# Reading a nanobody interface on a homing endonuclease

An arginine on a strand of the target, with a second arginine right beside it, marks this binding site. Its side chain offers both a positive tip and a long stem to lean against. The target is a LAGLIDADG homing endonuclease from Auanema sp. JU1783, possibly a single domain of it, and the binder is a 116-residue nanobody. All structures and outcomes here were predicted by computer, and none was measured.

Target sequence: MAAESGKVNQLLKKYGVFIECPYDKVRCVLTGHELKPTVSALEEYIKSPKFQSAYDVHQILMENPDVFEELNKNLLGCKYTRRVLSRDRQTLLNHLNGKLFLRKKAKG

Starting nanobody: EVQLVESGGGQVETGGSLRLSCQASGSPISELLMAWFRQRPGKEREFVATISPFDGYTTYGSSVKGRFTISRDNAKSTVYLQMNSLKPEDTAVYYCYAWADGLRSWGQGTQVTVSS

Folding the sequences together gives this model.
Amino acid sequence: MAAESGKVNQLLKKYGVFIECPYDKVRCVLTGHELKPTVSALEEYIKSPKFQSAYDVHQILMENPDVFEELNKNLLGCKYTRRVLSRDRQTLLNHLNGKLFLRKKAKG
Amino acid sequence: EVQLVESGGGQVETGGSLRLSCQASGSPISELLMAWFRQRPGKEREFVATISPFDGYTTYGSSVKGRFTISRDNAKSTVYLQMNSLKPEDTAVYYCYAWADGLRSWGQGTQVTVSS
Repeated sequence: MAAESGKVNQLLKKYGVFIECPYDKVRCVLTGHELKPTVSALEEYIKSPKFQSAYDVHQILMENPDVFEELNKNLLGCKYTRRVLSRDRQTLLNHLNGKLFLRKKAKG
Repeated sequence: EVQLVESGGGQVETGGSLRLSCQASGSPISELLMAWFRQRPGKEREFVATISPFDGYTTYGSSVKGRFTISRDNAKSTVYLQMNSLKPEDTAVYYCYAWADGLRSWGQGTQVTVSS
């Protein structure tokens, strides 16, 4: 259906974390959740705590390129401190403001 | 690069203890994150414990926290996993892992079997 396809495309581009999949669905690459791309379904999903938590982490990773490496789907390694961190907004922010990280980052 | 060899696995009764060792060669481990992972029968490989190089920061998987302790001896290029209060669900192949930017290395694994 093409109704409101322009608004759907705006939402998909705004977040940039959806890919096409079979049966006229999109998949969120951050969570694996699949939905039909309607305005109401996208807005409901985007407001969900699961999406918001995943998207917050995604933005931190995009804002800090070359700092973290994914060790498995739930764990991130910091290339500077060589600590392993959970994929959690507060954990990552505390780490990025931590003395060890700031010292290692400044040296190189 | 770094090569990792695990030892200390074996069969032990529920409630028992084992100490795994991971001997590194080829490079010093003083600047490497060292970790243990395990693969239980029919399951994907899962995180057990890590110890960071610069400040000794440790993290543990929730199912082993309080029972397992990771430690390192940089002078001997060795990492240890002390496993206490073992349960049948701890039965797995345990793998040593080393990581730094640009370096990832796995050991071949050592079998731990916990009988009831």

Numbering runs sequentially along each chain, without an antibody scheme. At the start, that arginine, R82, met all three of the binder's CDR loops. CDR2 also covered the target's R83, while CDR3 reached its E69 and L71. Each candidate was compared with the baseline, the best design up to that point.

## 1. D101P

D101P in CDR3 was computed to be favorable. The aspartate had touched target K79 but sat near the like-charged target E69. Proline kept the K79 contact and reached target R82, probably relieving repulsion and perhaps stiffening the loop. It entered the baseline.

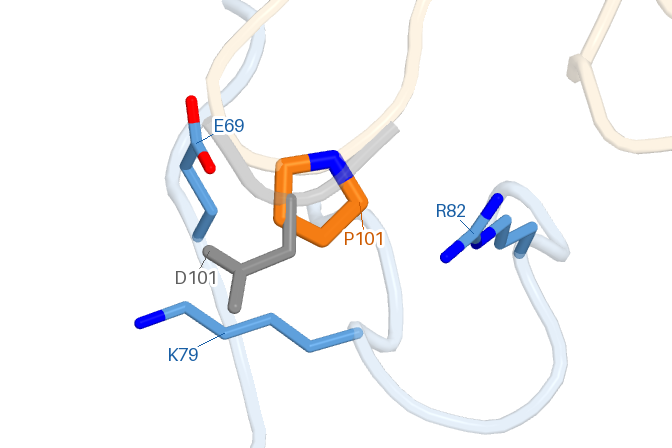
D101P beside target E69, K79 and R82, with the old side chain gray, the new one orange and target residues blue. Throughout, dashed lines are the polar contacts of just the one model drawn; only those that persist from model to model count as bonds in the text.

## 2. T50Q/F54Q

The CDR2 pair T50Q/F54Q came out strongly unfavorable, with no reliable binding arrangement predicted. Binder T50 had rested against target V84, and binder F54 against target T81, R82 and K104. Flexible, polar glutamines may replace that packing poorly, though neither substitution could be blamed individually.

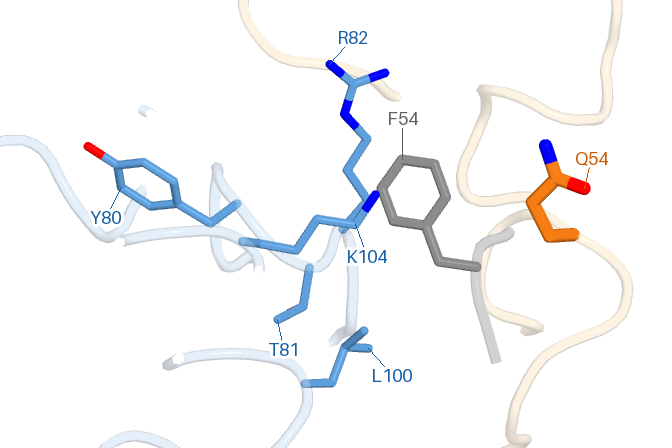
F54Q, laid onto the earlier design's pose, near target T81, R82 and K104.

## 3. F54Y/P101R

F54Y/P101R was computed to be unfavorable. Tyrosine kept the phenylalanine's contacts and added a hydrogen bond to target R82. The new arginine only grazed target K79, Y80 and R82. Losing proline's fit and bringing positive charge to a basic patch may have outweighed the extra bond.

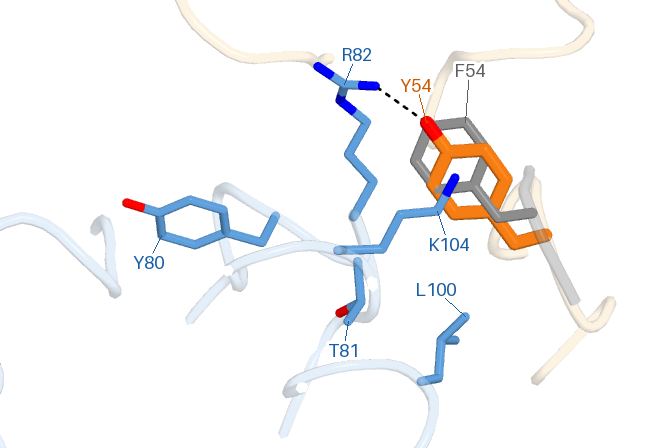
F54Y among target T81, R82 and K104.

## 4. Y57F

Y57F in CDR2 was computed to be neutral, so the baseline kept tyrosine. Both rings lay against target R83, suggesting that the hydroxyl contributed little.

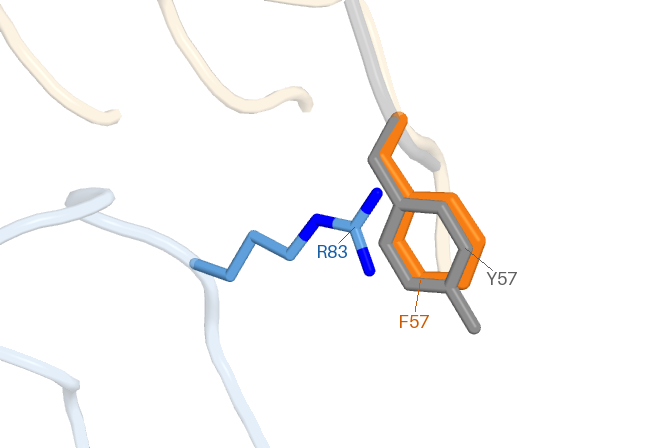
Y57F next to target R83.

## 5. S52A/A100R

The prediction for S52A/A100R was favorable, and both substitutions were carried forward. Binder position 52 still touched target R83, and binder position 100 still touched target R82. Elsewhere, binder T59 gained a hydrogen bond to the backbone of target V84. The contacts did not explain why an arginine was accepted beside another, or which substitution helped.

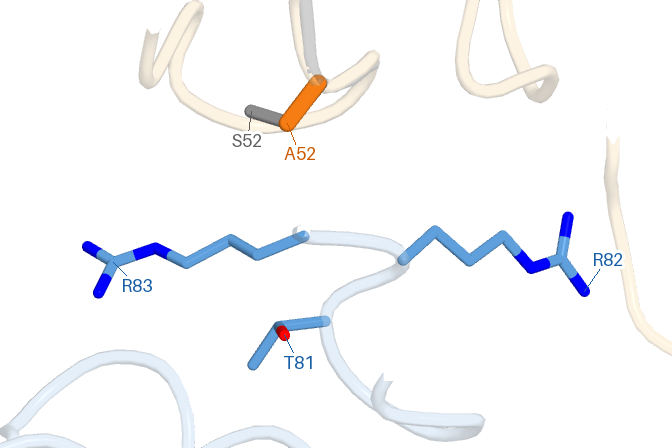
S52A with target T81, R82 and R83.

## 6. R100Y/R104Y

Two CDR3 tyrosines, R100Y/R104Y, were computed to be highly unfavorable and left the complex without a dependable pose. Binder R100 had leaned on target R82. Binder R104 had formed a salt bridge with target E69, hydrogen-bonded to the target's E70 backbone and touched its L71. Tyrosine cannot make that salt bridge, a plausible cost, though the pairing left the cause open.

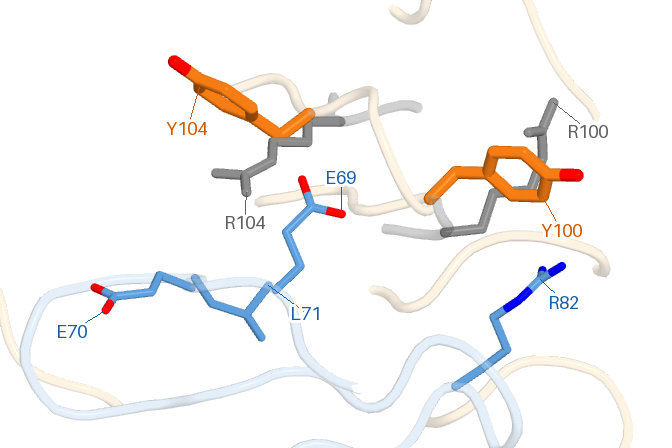
R104Y and R100Y with target E69, E70, L71 and R82.

## 7. A52E/W99R

With A52E/W99R, the computed effect was sharply unfavorable, and no trustworthy placement emerged. Binder W99 had spread across target E69, L71, G77 and R82 and hydrogen-bonded to E69. Arginine lacks that broad ring, while glutamate may have crowded the binder alanine's spot against target R83. Either could have been responsible.

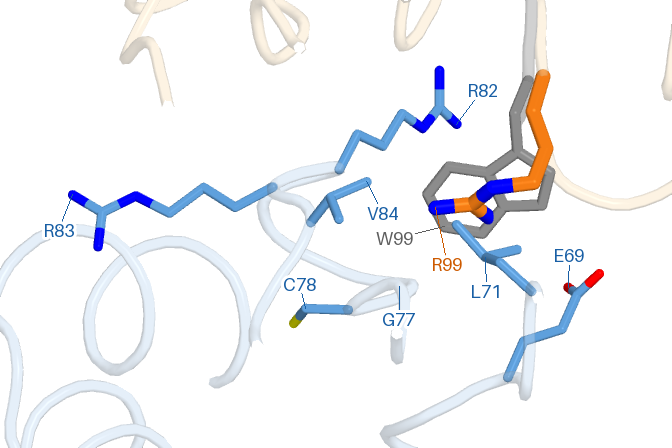
W99R, superimposed on the earlier design's pose, among target E69, L71, G77 and R82.

## 8. R104S

On its own, R104S was computed to be very unfavorable. Serine made no lasting contact where arginine had engaged target E69, E70 and L71. In CDR2, binder A52 also lost target R83, and binder F54 lost target T81 and R82. The long, charged side chain apparently helped seat the whole nanobody.

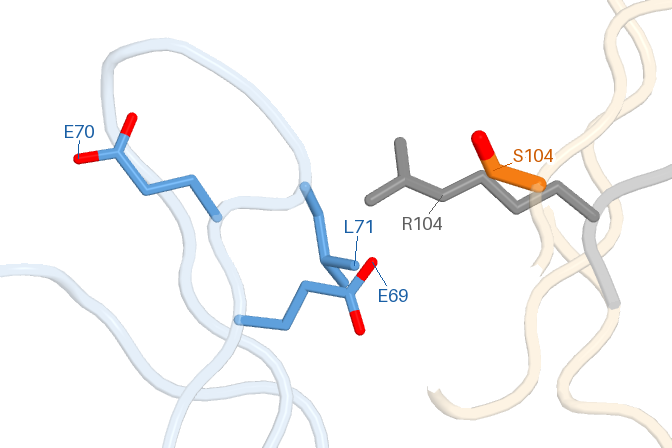
R104S opposite target E69, E70 and L71.

## 9. F54A

F54A was also strongly unfavorable in the prediction. Alanine held none of the ring's contacts with target T81, R82 and K104. Binder W99 picked up target K79, but binder A52, D55 and T59 each lost an interaction. Bulk at this position seemed to support the surrounding loop.

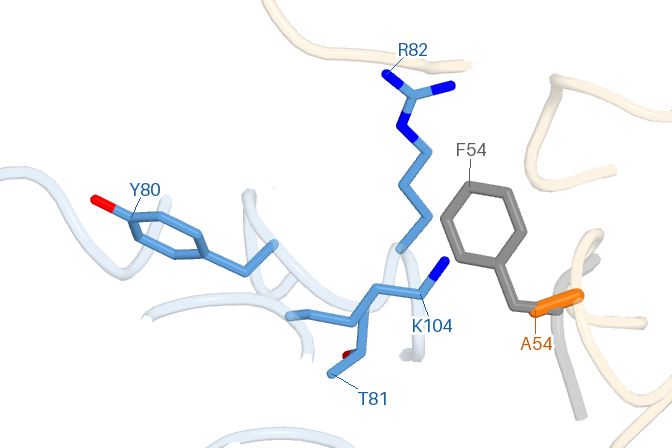
F54A facing target T81, R82 and K104.

## 10. F54Q/P101Y

F54Q/P101Y was computed to be markedly unfavorable, and the binder's position became uncertain. Both original side chains had touched target R82, with proline also meeting target K79. Both candidates carrying F54Q had now lost their pose, which cast suspicion on glutamine without isolating it.

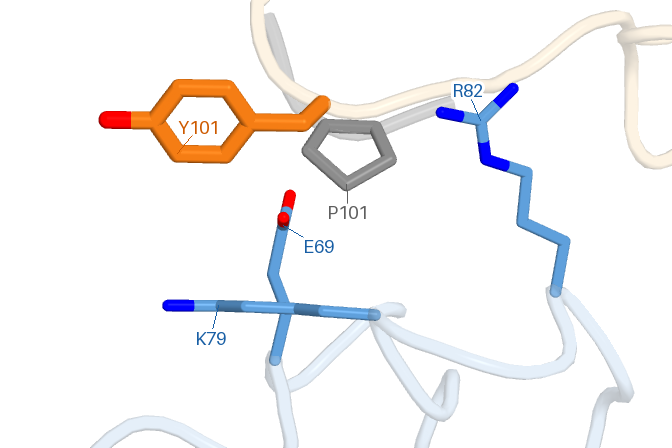
P101Y, placed on the earlier design's pose, near target E69, K79 and R82.

## 11. Y97F/R104L

The CDR3 combination Y97F/R104L gave an unfavorable prediction. Phenylalanine settled against target L71, which tyrosine had only brushed. Leucine also touched L71 but gave up arginine's salt bridge and hydrogen bond. Although binder G102 gained a backbone hydrogen bond to target E69, binder E31, A52 and F54 lost contacts. Hydrophobic packing apparently could not replace the polar anchor.

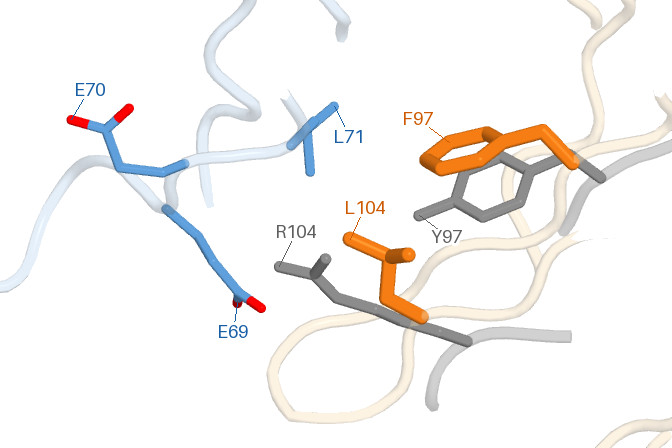
R104L and Y97F around target E69, E70 and L71.

## 12. L33A/Y97W

L33A/Y97W was computed to be favorable, and both joined the baseline. In CDR1, leucine's packing against target R83 and V84 gave way to alanine's faint contact with target R82 and V84. Tryptophan pressed against target L71, and binder E31 gained a salt bridge to target R82. The smaller residue may have let CDR1 settle while the larger filled a gap, but their shares were not separated.

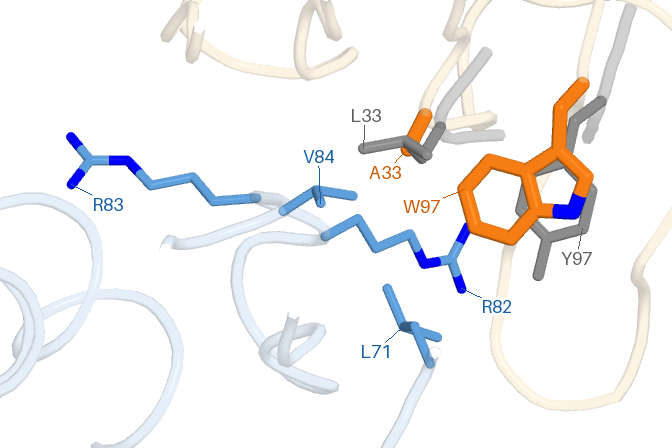
L33A and Y97W with target L71, R82, R83 and V84.

## 13. D55S/R104S

The double serine candidate D55S/R104S was computed to be heavily unfavorable. Binder position 55 lost its salt bridge to target R83 and its contact with target L100, while binder position 104 let go of target E69, E70 and L71. Since R104S alone had been so costly in an earlier baseline, this revealed little about D55.

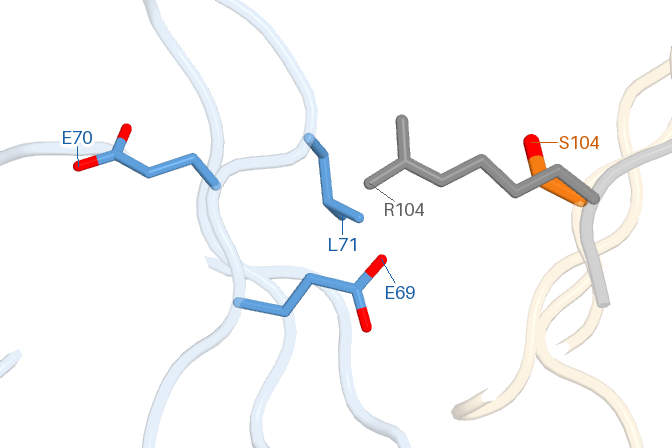
R104S shown against target E69, E70 and L71.

## 14. A33E/T59H

For A33E/T59H, the prediction was severely unfavorable. Glutamate reached target R82 and V84, but binder E31 lost its salt bridge to R82. Histidine merely skimmed target L75, V84 and S86, without threonine's hydrogen bond to the V84 backbone. Placing an acid near an arginine did not guarantee a gain, although either substitution could have caused the decline.

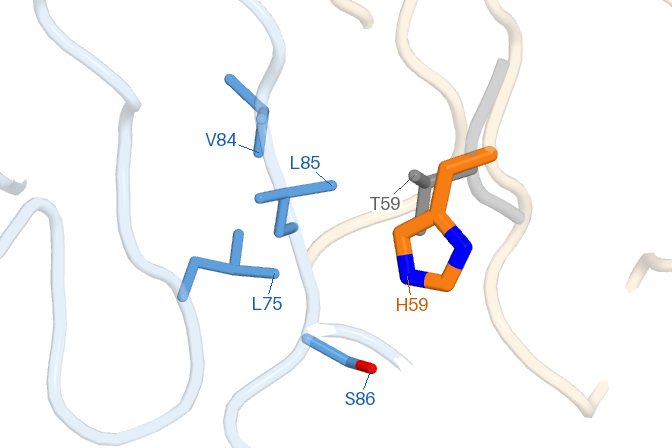
T59H near target L75, V84 and S86.

## 15. Y57N

Y57N made essentially no computed difference and was not kept. Asparagine still touched target R83 but no longer target L85. Binder T59 lost its hydrogen bond, while binder W97 gained target V84. Neither the ring nor that bond appeared essential.

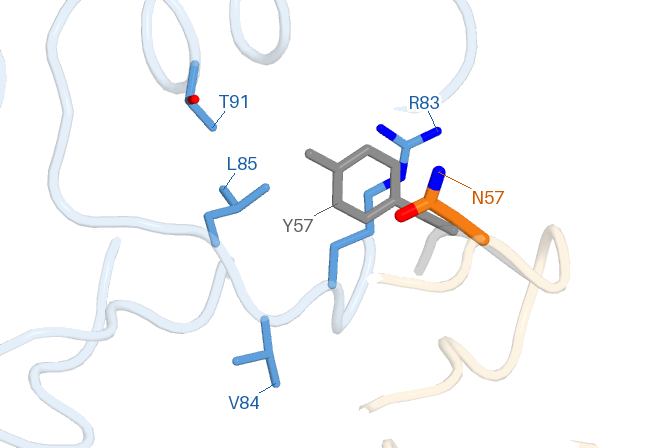
Y57N alongside target R83, V84 and L85.

## 16. T50Y/F54W

Enlarging two CDR2 residues with T50Y/F54W was computed to be unfavorable. Tyrosine kept target V84, added target R83 and hydrogen-bonded to the target's R82 backbone. Tryptophan retained phenylalanine's partners, and binder E44 gained a salt bridge to target K73. However, binder A52, D55 and Y57 lost packing contacts, so the extra bulk may have displaced the loop.

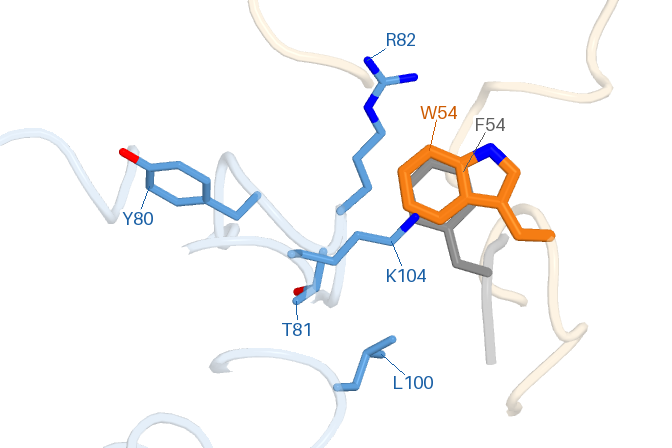
F54W amid target T81, R82 and K104.

## 17. A52S/F54L

A52S/F54L left the prediction about level, and the baseline stood. Serine touched target R83 as alanine had. Leucine kept only target T81 of the ring's partners, while binder W99 gained target V84. A sizeable hydrophobic side chain could apparently serve at binder position 54 without being aromatic.

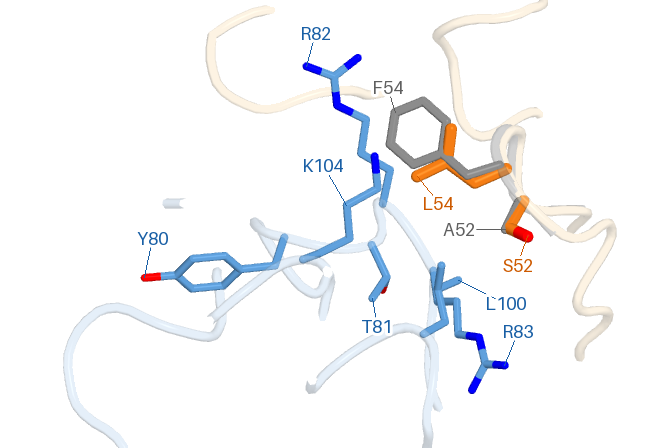
F54L and A52S with target T81, R82, R83 and K104.

## 18. A52P

A52P was computed to be neither favorable nor unfavorable and was not adopted. Proline preserved the contact with target R83, and binder W97 gained target V84 as binder T59 lost its hydrogen bond. The position seemed to accept several compact residues.

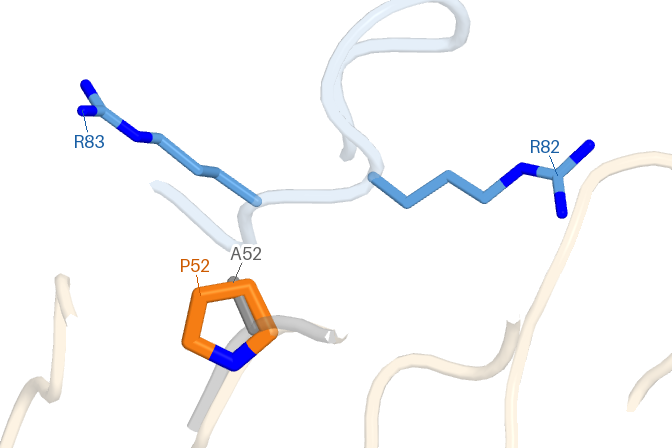
A52P beside target R82 and R83.

## What this target wants

The best design was candidate 12, carrying L33A/S52A/Y97W/A100R/D101P. Its interface was modelled with confidence, and its predicted binding was far more favorable than the starting nanobody's.

Final nanobody: EVQLVESGGGQVETGGSLRLSCQASGSPISELAMAWFRQRPGKEREFVATIAPFDGYTTYGSSVKGRFTISRDNAKSTVYLQMNSLKPEDTAVYYCWAWRPGLRSWGQGTQVTVSS

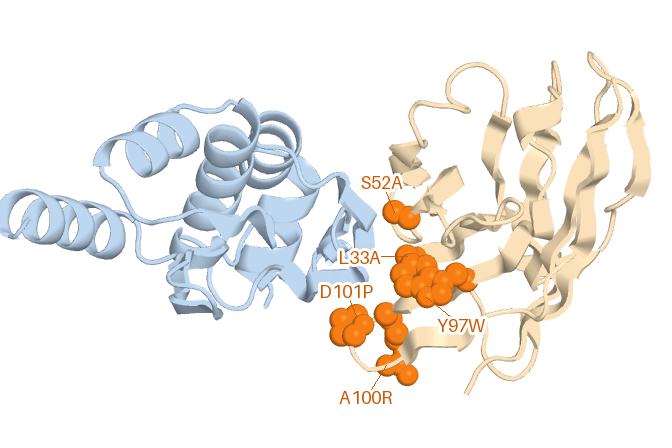
The whole final complex, with the target pale blue, the binder pale orange and side chains that differ from the start as orange spheres.

The predictions favored two anchors most clearly: arginine at binder position 104, engaging target E69, E70 and L71, and a sizeable hydrophobic residue at binder position 54, beside target T81. Phenylalanine there also reached target R82 and K104, though leucine was tolerated alongside A52S.

Around these anchors, the favored binder had P101 against target K79 and R82, W97 and W99 over target L71, and E31 and D55 paired with target R82 and R83, respectively. Of these, only the proline was tested alone. A33 and R100 likewise arrived in favorable pairs, so their individual value remained uncertain. Binder position 52 accepted compact side chains, and position 57 was permissive.

The predictions argued against removing the binder's charge at 104, shrinking 54 to alanine or keeping an acid at 101 near target E69. More tentatively, they disfavored glutamine at 54, enlarging 50 and 54 together, and adding new contacts at the expense of established ones.